# Substitutions in an antibody Fv against a Eubacteriales metallopeptidase family protein

The target is a metallopeptidase family protein from Eubacteriales.

Target sequence: MSELNFPSVEVIENILSEIIDEIPEPFFEGLNGGIILVESPKPHPQSQAQLPLYIMGEYVSNALGKQIKIYYGSFKKVHPDASLESLKALLKHTLIHEFTHHLEYRAGLRDLEIQDAKDLQHYKSKLKG

Starting Fv, numbered sequentially along each chain: VH: EVQLLESGGGLVQPGGSLRLSCAASGFTFSSSALSWVRQAPGKGLEWVSAISADDDTTYYADSVKGRFTISRDNSKNTLYLQMNSLRAEDTAVYYCAKMTGFNSYWGQGTLVTVSS VL: DIQMTQSPSSLSASVGDRVTITCRASQSIDNFLNWYQQKPGKAPKLLIYANINLQSGVPSRFSGSGSGTDFTLTISSLQPEDFATYYCQQRDRRGIYTFGQGTKVEIK

Co-folded model of the target and the binder:
Amino acid sequence: MSELNFPSVEVIENILSEIIDEIPEPFFEGLNGGIILVESPKPHPQSQAQLPLYIMGEYVSNALGKQIKIYYGSFKKVHPDASLESLKALLKHTLIHEFTHHLEYRAGLRDLEIQDAKDLQHYKSKLKG
Amino acid sequence: EVQLLESGGGLVQPGGSLRLSCAASGFTFSSSALSWVRQAPGKGLEWVSAISADDDTTYYADSVKGRFTISRDNSKNTLYLQMNSLRAEDTAVYYCAKMTGFNSYWGQGTLVTVSS
Amino acid sequence: DIQMTQSPSSLSASVGDRVTITCRASQSIDNFLNWYQQKPGKAPKLLIYANINLQSGVPSRFSGSGSGTDFTLTISSLQPEDFATYYCQQRDRRGIYTFGQGTKVEIK
Repeated sequence: MSELNFPSVEVIENILSEIIDEIPEPFFEGLNGGIILVESPKPHPQSQAQLPLYIMGEYVSNALGKQIKIYYGSFKKVHPDASLESLKALLKHTLIHEFTHHLEYRAGLRDLEIQDAKDLQHYKSKLKG
Repeated sequence: EVQLLESGGGLVQPGGSLRLSCAASGFTFSSSALSWVRQAPGKGLEWVSAISADDDTTYYADSVKGRFTISRDNSKNTLYLQMNSLRAEDTAVYYCAKMTGFNSYWGQGTLVTVSS
Repeated sequence: DIQMTQSPSSLSASVGDRVTITCRASQSIDNFLNWYQQKPGKAPKLLIYANINLQSGVPSRFSGSGSGTDFTLTISSLQPEDFATYYCQQRDRRGIYTFGQGTKVEIK
């Protein structure tokens, strides 16, 4: 465990907040359970002892609604020595991936189309910058 | 730890001007969305203005649009609110706040009194 | 432009009471509905974010529920330190934050 190398839950929450503020508000339609940061890691069901596999984020539909979970503990396990800048990029990538699931679900339910996908693709291109 | 400290409040006549400052520390200032929120005596909270995290796009409540200007100086980690054409209804405690995402951080507020 | 309407505007309750405060949005919102507690002379304190998620350090007697346009803050057993004014808060797509009018919870 490396207290010096991995940011606190509060620091990661602040980074996620910055990322979330950049996402166009219409993308959140139907995401009534929001985006949460889960402190514990989540091992993948297919995880092997010799090569541990962790779920970094997940799009969930349950009794509370539609929600995106980001697993702080999984990031700590997989990227214990990553710089703050690298963690920002990794968190962005994971969050956008889960938002893609949300948008694909909405497109199937609402006949929503190309514009939502184009908006997300434009946002993804900003991840390079 | 995140800290926000407002200053520049005081007594001013209607039609006057005042500039509020918010000194910030404990977070990456240039990439954070920040807001001004005010509270008139005995009244509820009213969001006033915000500046976006990335491109410094500014937003204003209708009640202040055209009279107030939010800005920031990243070299000084300081958020500003320039208040012009002040009115009695602008009398309030003004808070600097970082209330995006999972947390909110507020200063202690600075009192602006607009009175003849 | 989203308007947030809280009810009631004030209530009186005794220690141990179950308290329910409602917030209605003028149009459907998700993920951006928060609840704040404010005591006299103090800055607001975040209790619940994104509708249902309890902020770290907030007692479990506080809970949030609802979706779409109708949201509820519940205090299951009111404590002396819970006498305060409560606000719901929403951020719309333009980055505008809207607070409800507030609900003052007073000792009976």

All structures and binding outcomes here come from computation, not from experiment.

## Light-chain loops

The first mutant is light D30W, in CDR-L1. The aspartate hydrogen-bonds to the backbone of target G30 and lies against target G30, L31 and N32. The predicted effect on binding is strongly favorable, and this mutant becomes the parent, the design on which further substitutions are made.

The tryptophan rests on target E25 and F28, while light N31 loses its contact with target F28. The large indole probably covers this partly aromatic surface better than a small charged group can.

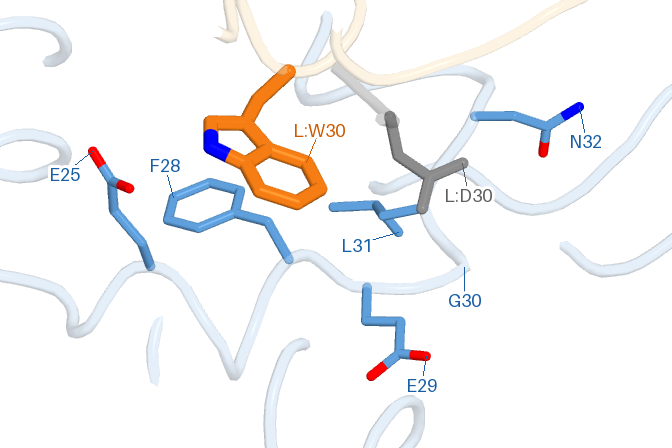
Light D30W beside target E25, F28 and E29 to N32, with the old side chain gray, the new one orange and target residues blue. Here and below, any dashes link polar atoms that lie close in one sampled model; the discussion ignores those that don't recur across predictions.

Light N31Q comes paired with light R93I. In the parent, light N31 hydrogen-bonds to the backbone of target L31 and touches target N32, and light R93 in CDR-L3 forms a salt bridge with target D21. With this pair, the modelled complex seems more loosely bound, so the parent stays.

The Fv adopts a different pose, with light Q31 against target K92 and I96 and the backbone of light I93 bonded to target R106. Losing a positive charge near target D21 may undermine the original arrangement, but neither substitution is tested alone.

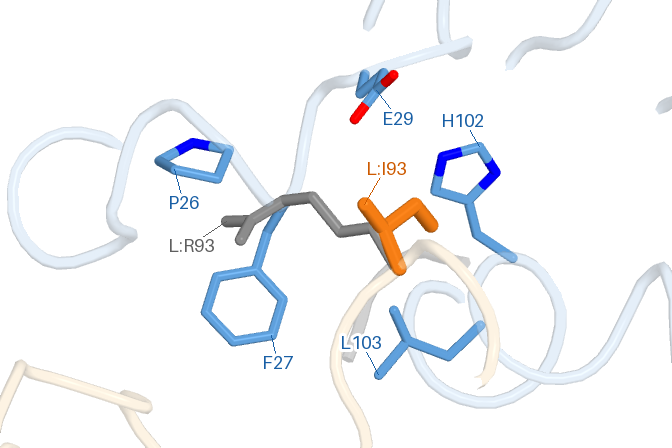
Light R93I near target P26, F27, E29, H102 and L103, with the old binder laid onto the new pose.

The next mutant combines light W30N and light I52F. The tryptophan covers target E25 and F28, and the CDR-L2 isoleucine sits against target G33 and L64. The pair is expected to lower affinity and is not kept.

Light N30 touches only target F28. Light F52 keeps the isoleucine's partners and adds target N32 and Q67, and light G66 and S67 also reach target N32. Heavy D54 comes close to the like charge of target E18. The added contacts plausibly fail to repay the loss of the indole, though the phenylalanine may carry its own cost.

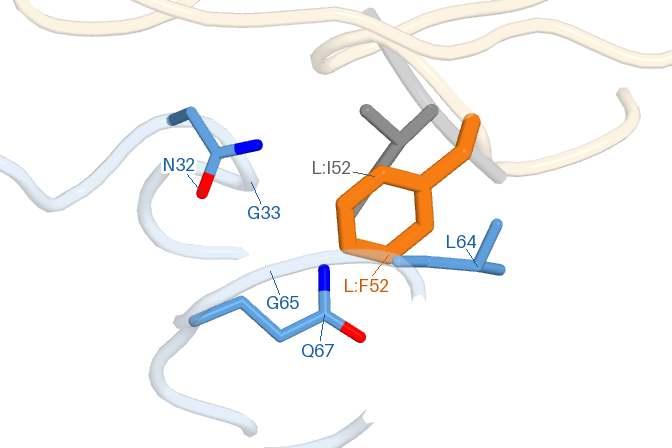
Light I52F with target N32, G33, L64, G65 and Q67.

## Heavy CDR3 and the neighboring light chain

Heavy T100N and heavy G101R change adjacent residues of CDR-H3. The threonine contacts target V9 and E10, and the glycine backbone hydrogen-bonds to target E13. The model suggests that affinity is higher than before, and both substitutions enter the parent.

Heavy R101 lies along target S17 and I20 and forms a salt bridge with target D21. Heavy N100 only grazes target E13 and N14, and heavy S32 gains a hydrogen bond to target E10. Placing a side chain on this acidic helix where glycine offered none is a likely benefit, although the gain belongs to the pair.

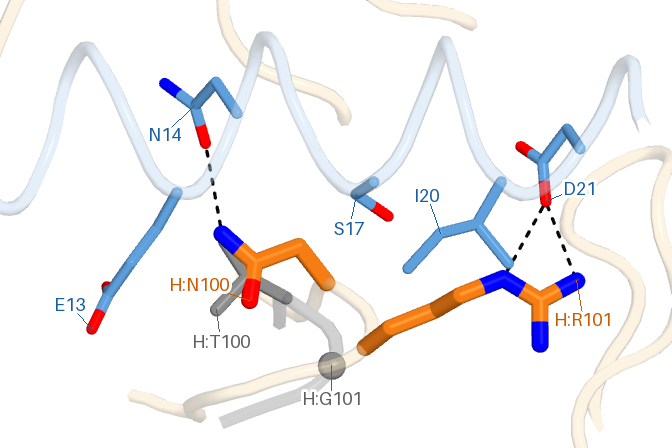
Heavy G101R and T100N with target E13, N14, S17, I20 and D21, the old binder superposed on the new pose.

Light Y49D replaces a framework tyrosine that leans on target I36. Relative to the parent, it makes the Fv a far poorer predicted binder, and it is dropped.

The aspartate finds no lasting contact, and light N53 loses its hydrogen bonds to target Q67 and the target G33 backbone. The ring probably both shields a hydrophobic strand residue and supports CDR-L2, jobs for which a short carboxylate is ill suited.

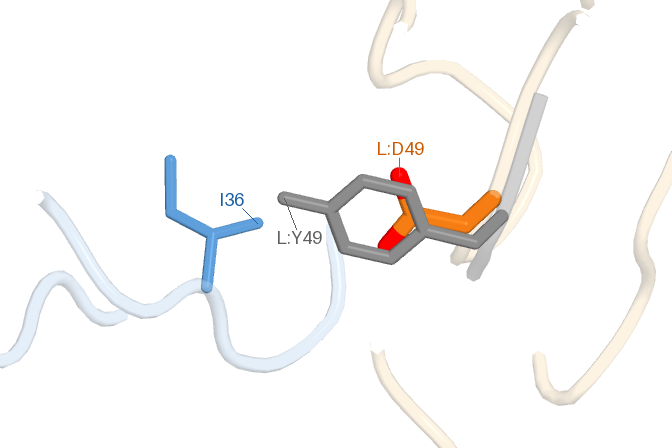
Light Y49D with target I36.

Heavy R101E and light R93M both alter residues at target D21. The heavy arginine forms a salt bridge with it and touches target S17 and I20, while the light arginine lies against it and bonds to its backbone. The prediction for binding is strongly unfavorable, and the parent keeps both arginines.

The pose shifts, putting heavy E101 on target T100 and light M93 on target F27, L103 and R106. Removing positive charge while adding negative charge probably drives the loops away from the acidic helix, though the share of each substitution is unknown.

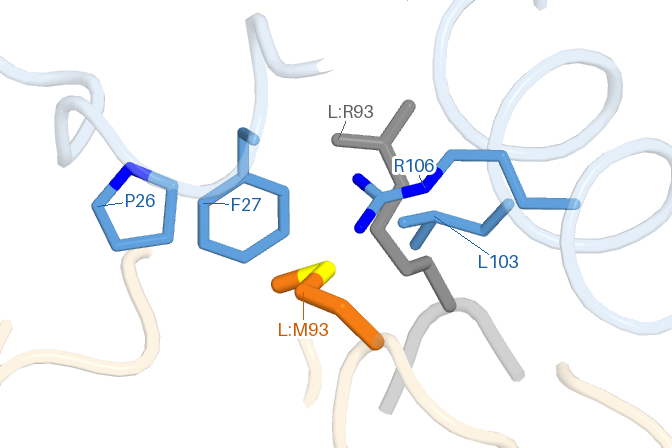
Light R93M near target P26, F27, L103 and R106, with the old binder laid onto the new pose.

Light I52S shortens the side chain that meets target G33 and L64. With serine here, the computed complex seems much more loosely bound, and the isoleucine stays.

The serine hydrogen-bonds to the backbone of target N32 but gives up the isoleucine's packing, and light R93 no longer rests on target D21. Nonpolar contact beside target L64 appears to be worth more than the new polar bond.

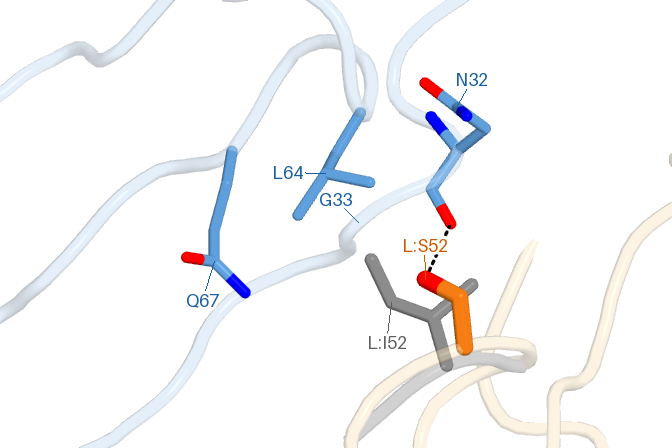
Light I52S with target N32, G33, L64 and Q67.

## The acidic helix and the adjoining strand

Heavy K98M replaces the lysine that forms a salt bridge with target E10. It is expected to leave affinity about intact, and the parent is unchanged.

The methionine packs against target E10, as do heavy V2 and Y105, and heavy N100 settles onto target E13. Heavy S32 loses its bond to target E10. Either the new packing offsets the lost polar contacts, or those contacts contribute little.

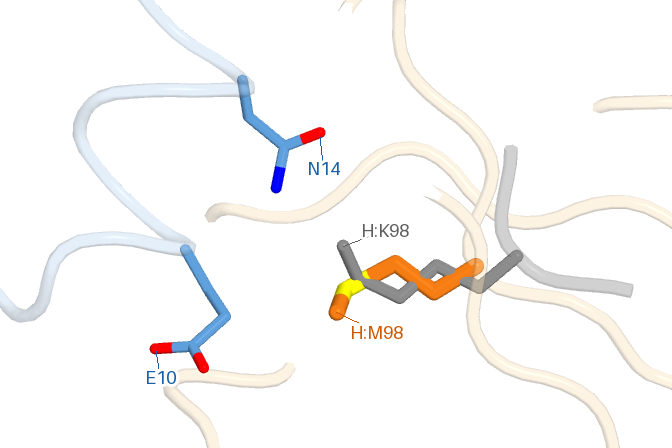
Heavy K98M with target E10 and N14.

Heavy S32T is combined with light R91S. The CDR-H1 serine hydrogen-bonds to target E10, and the CDR-L3 arginine forms a salt bridge with target D21. Modelled affinity ends up lower than before, so neither is kept.

Heavy T32 only brushes target E10, and light S91 has no stable partner on the target. Serine has neither the reach nor the charge to pair with target D21, which is a likely cost, but the lost heavy-chain hydrogen bond could also matter.

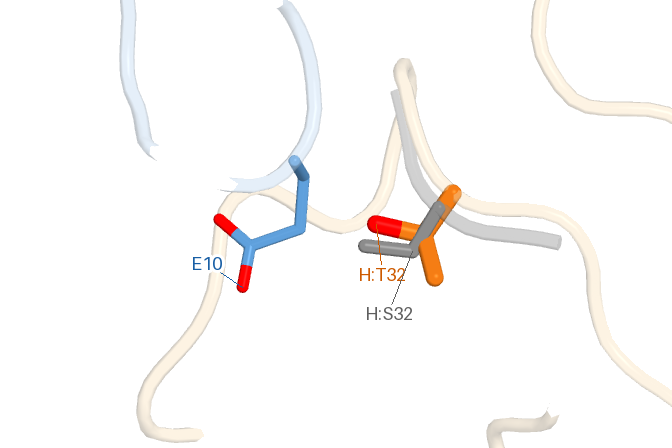
Heavy S32T beside target E10, the old binder superposed on the new pose.

Light F32Y adds a hydroxyl to a ring that contacts target I20 and F28. The mutant is predicted to be roughly equivalent to the parent as a binder and is not carried forward.

The tyrosine stays on target I20 and hydrogen-bonds to the backbone of target I35, but no longer packs against target F28. This looks like an even trade of aromatic contact for a polar bond.

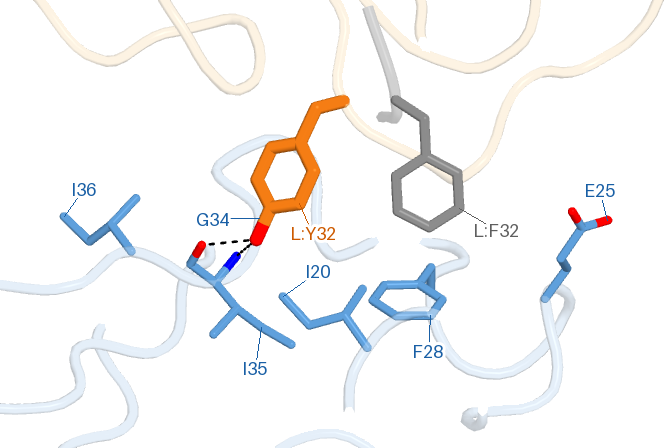
Light F32Y with target I20, E25, F28 and G34 to I36.

Heavy K98Q comes with light D92E. The lysine pairs with target E10, while the aspartate makes only faint contact with target D21. The computed effect on binding is essentially nil, and the parent stays.

Heavy Q98 hydrogen-bonds to target E10 and N14, and light E92 holds no consistent contact. Heavy N100 gains packing on target E13, and light F32 on target E25. Together with the methionine mutant, this suggests that heavy position 98 does not need a positive charge.

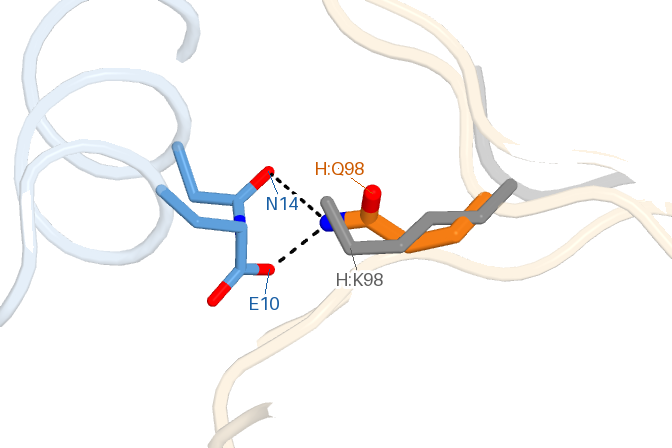
Heavy K98Q with target E10 and N14.

Heavy F27Y and heavy F102Y each turn a phenylalanine into tyrosine. Heavy F27 scarcely reaches target E10, whereas heavy F102 sits on target E13 and L16. With both substitutions, the modelled complex seems about as tightly bound, and neither is adopted.

Heavy Y27 remains marginal. Heavy Y102 keeps target E13, exchanges target L16 for I35, and hydrogen-bonds to the backbone of that isoleucine. As at light position 32, the ring seems to tolerate a hydroxyl near the strand without profiting from it.

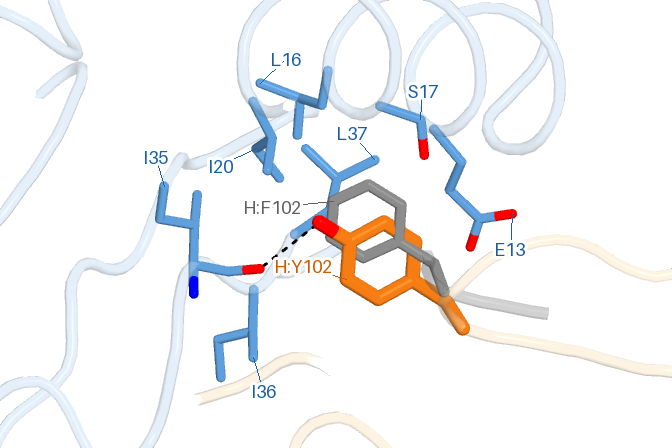
Heavy F102Y with target E13, L16, S17, I20 and I35 to L37.

## CDR2 of each chain

Light A50L and light N51Q enlarge neighboring residues. The alanine skims target N32, G33 and G34, and the asparagine hydrogen-bonds to the backbone of target N32. The pair is expected to reduce affinity and is set aside.

Light Q51 keeps the backbone bond, and light L50 makes only glancing contact with target N32, G33, I35 and I36. Light N31 and the light W30 backbone even gain hydrogen bonds to target E25. These contacts do not explain the decline.

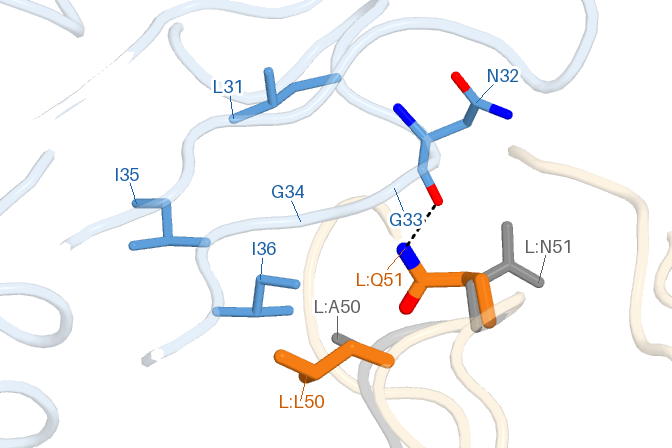
Light A50L and N51Q along target L31 to I36.

Heavy D54W is paired with heavy N100K. The CDR-H2 aspartate sits near the like charge of target E18, and the asparagine lightly touches target E13 and N14. The model puts affinity below that of the parent, which is retained.

Heavy W54 hardly meets target E18. Heavy K100 lies against target E10 and E13 and forms a salt bridge with the latter. The charges look better matched, so the contacts give no clear reason for the result. An exposed indole or the cost of stripping water from the lysine might contribute.

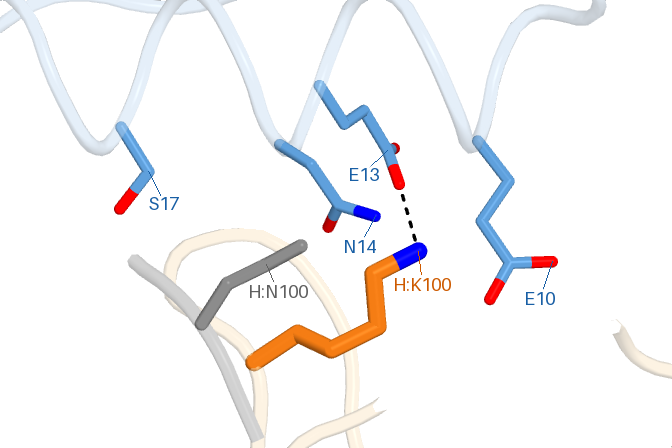
Heavy N100K with target E10, E13, N14 and S17.

Heavy D54E, on its own, lengthens the acidic side chain near target E18. Relative to the parent, it gives an about equivalent predicted binder, and the aspartate stays.

The glutamate has no persistent contact with the target. The close approach of like charges disappears without benefit, which suggests that it costs little.

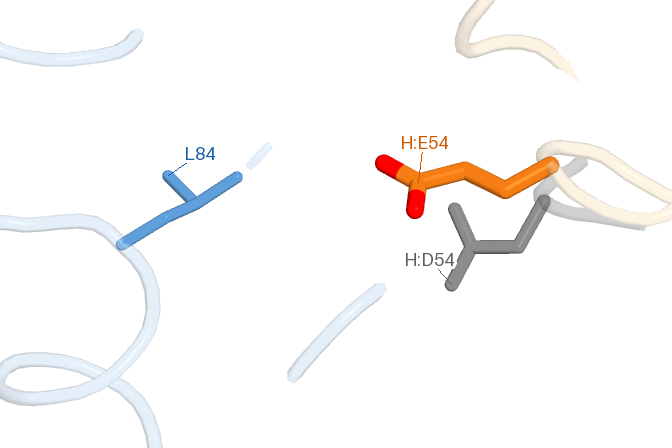
Heavy D54E and target L84, with the old binder laid onto the new pose.

## The middle of the helix and the L64 loop of the target

Heavy S32Q comes with heavy R101N. The serine hydrogen-bonds to target E10, and the arginine lies on target S17 and I20 with a salt bridge to target D21. The predicted effect on binding is favorable, and this mutant becomes the parent.

Heavy N101 keeps the packing on target S17 and I20, hydrogen-bonds to target S17 and D21, and also bonds to target S17 through its backbone. Heavy Q32 and S31 bond to target E18, heavy N100 meets target S17, and heavy K98 loses its salt bridge to target E10. A close-fitting network of neutral hydrogen bonds seems to outweigh the lost salt bridges, though neither substitution can take the credit alone.

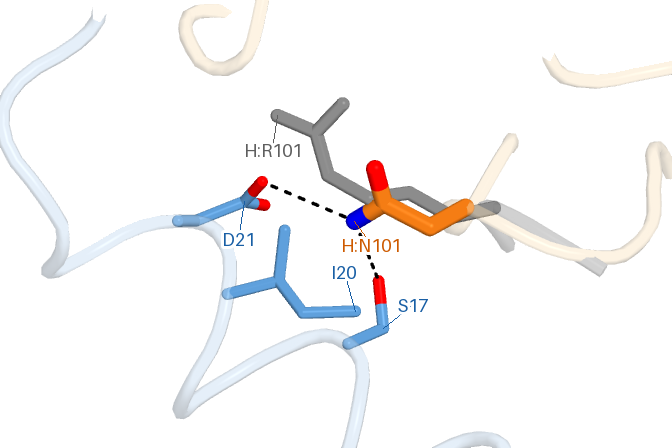
Heavy R101N with target S17, I20 and D21.

Heavy N101R restores the arginine, together with light I52W. The asparagine bonds to target S17 and D21 and rests on target S17 and I20, and the isoleucine contacts target G33 and L64. With this pair, the computed complex seems more loosely bound, and the parent stays.

Heavy R101 regains the salt bridge to target D21 and still contacts target S17 and I20, but lacks the backbone bond. Heavy S31 and Q32 switch from target E18 to N14, heavy K98 loses its bond to target N14, and heavy D54 again nears target E18. Light W52 spreads over target N32, G33, L64, G65 and Q67. The longer arginine may unsettle the network on the helix, the indole may fit poorly, or both.

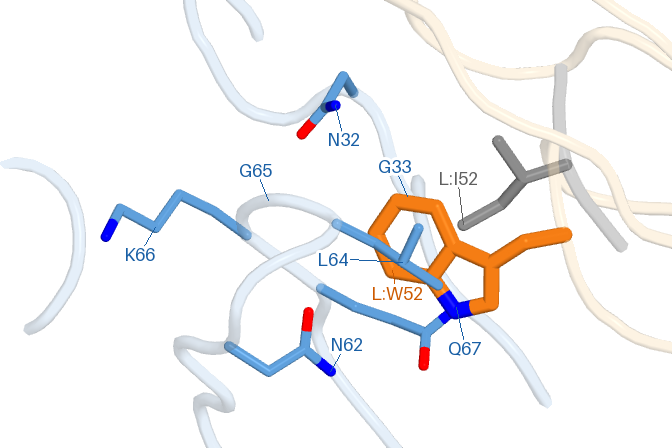
Light I52W with target N32, G33, N62 and L64 to Q67.

## The whole interface

The best design overall carries light D30W and heavy S32Q, T100N and G101N. It is predicted to bind far better than the starting Fv, and its interface is modelled with confidence.

Final Fv: VH: EVQLLESGGGLVQPGGSLRLSCAASGFTFSSQALSWVRQAPGKGLEWVSAISADDDTTYYADSVKGRFTISRDNSKNTLYLQMNSLRAEDTAVYYCAKMNNFNSYWGQGTLVTVSS VL: DIQMTQSPSSLSASVGDRVTITCRASQSIWNFLNWYQQKPGKAPKLLIYANINLQSGVPSRFSGSGSGTDFTLTISSLQPEDFATYYCQQRDRRGIYTFGQGTKVEIK

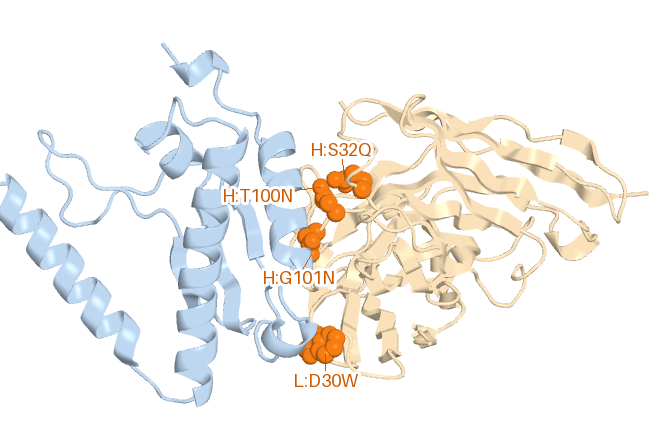
The final complex, with the target pale blue, the binder pale orange and side chains that differ from the start as orange spheres.

Along the target's acidic helix, the predictions favor neutral hydrogen-bonding side chains on the heavy chain. Heavy N101 serves target S17 and D21, heavy N100 serves target N14, heavy N103 serves target E13, and heavy S31 and Q32 serve target E18. Heavy position 102 supplies an aromatic ring between helix and strand, where phenylalanine and tyrosine fare alike. The light chain supplies positive charge, with light R91 at target D21 and light R93 at target E25. Mutants lacking either arginine fare worse, although each also carries another substitution.

The clearest evidence, from single substitutions, favors nonpolar bulk on the light chain: tryptophan at light 30 over target E25 and F28, tyrosine at light 49 near target I36, and isoleucine at light 52 against target G33 and L64. Light N31, N51 and N53 hold the backbone of the adjacent target loop. Light 32 accepts phenylalanine or tyrosine, heavy 54 either acidic residue, and heavy 98 methionine or glutamine in place of lysine.

The predictions argue against small polar or acidic replacements at light 30, 49 and 52. Less firmly, since the substitutions come in pairs, they disfavor an acid at heavy 101 and larger side chains at light 50 to 52. An added salt bridge or a broader contact does not by itself ensure higher predicted affinity for this target.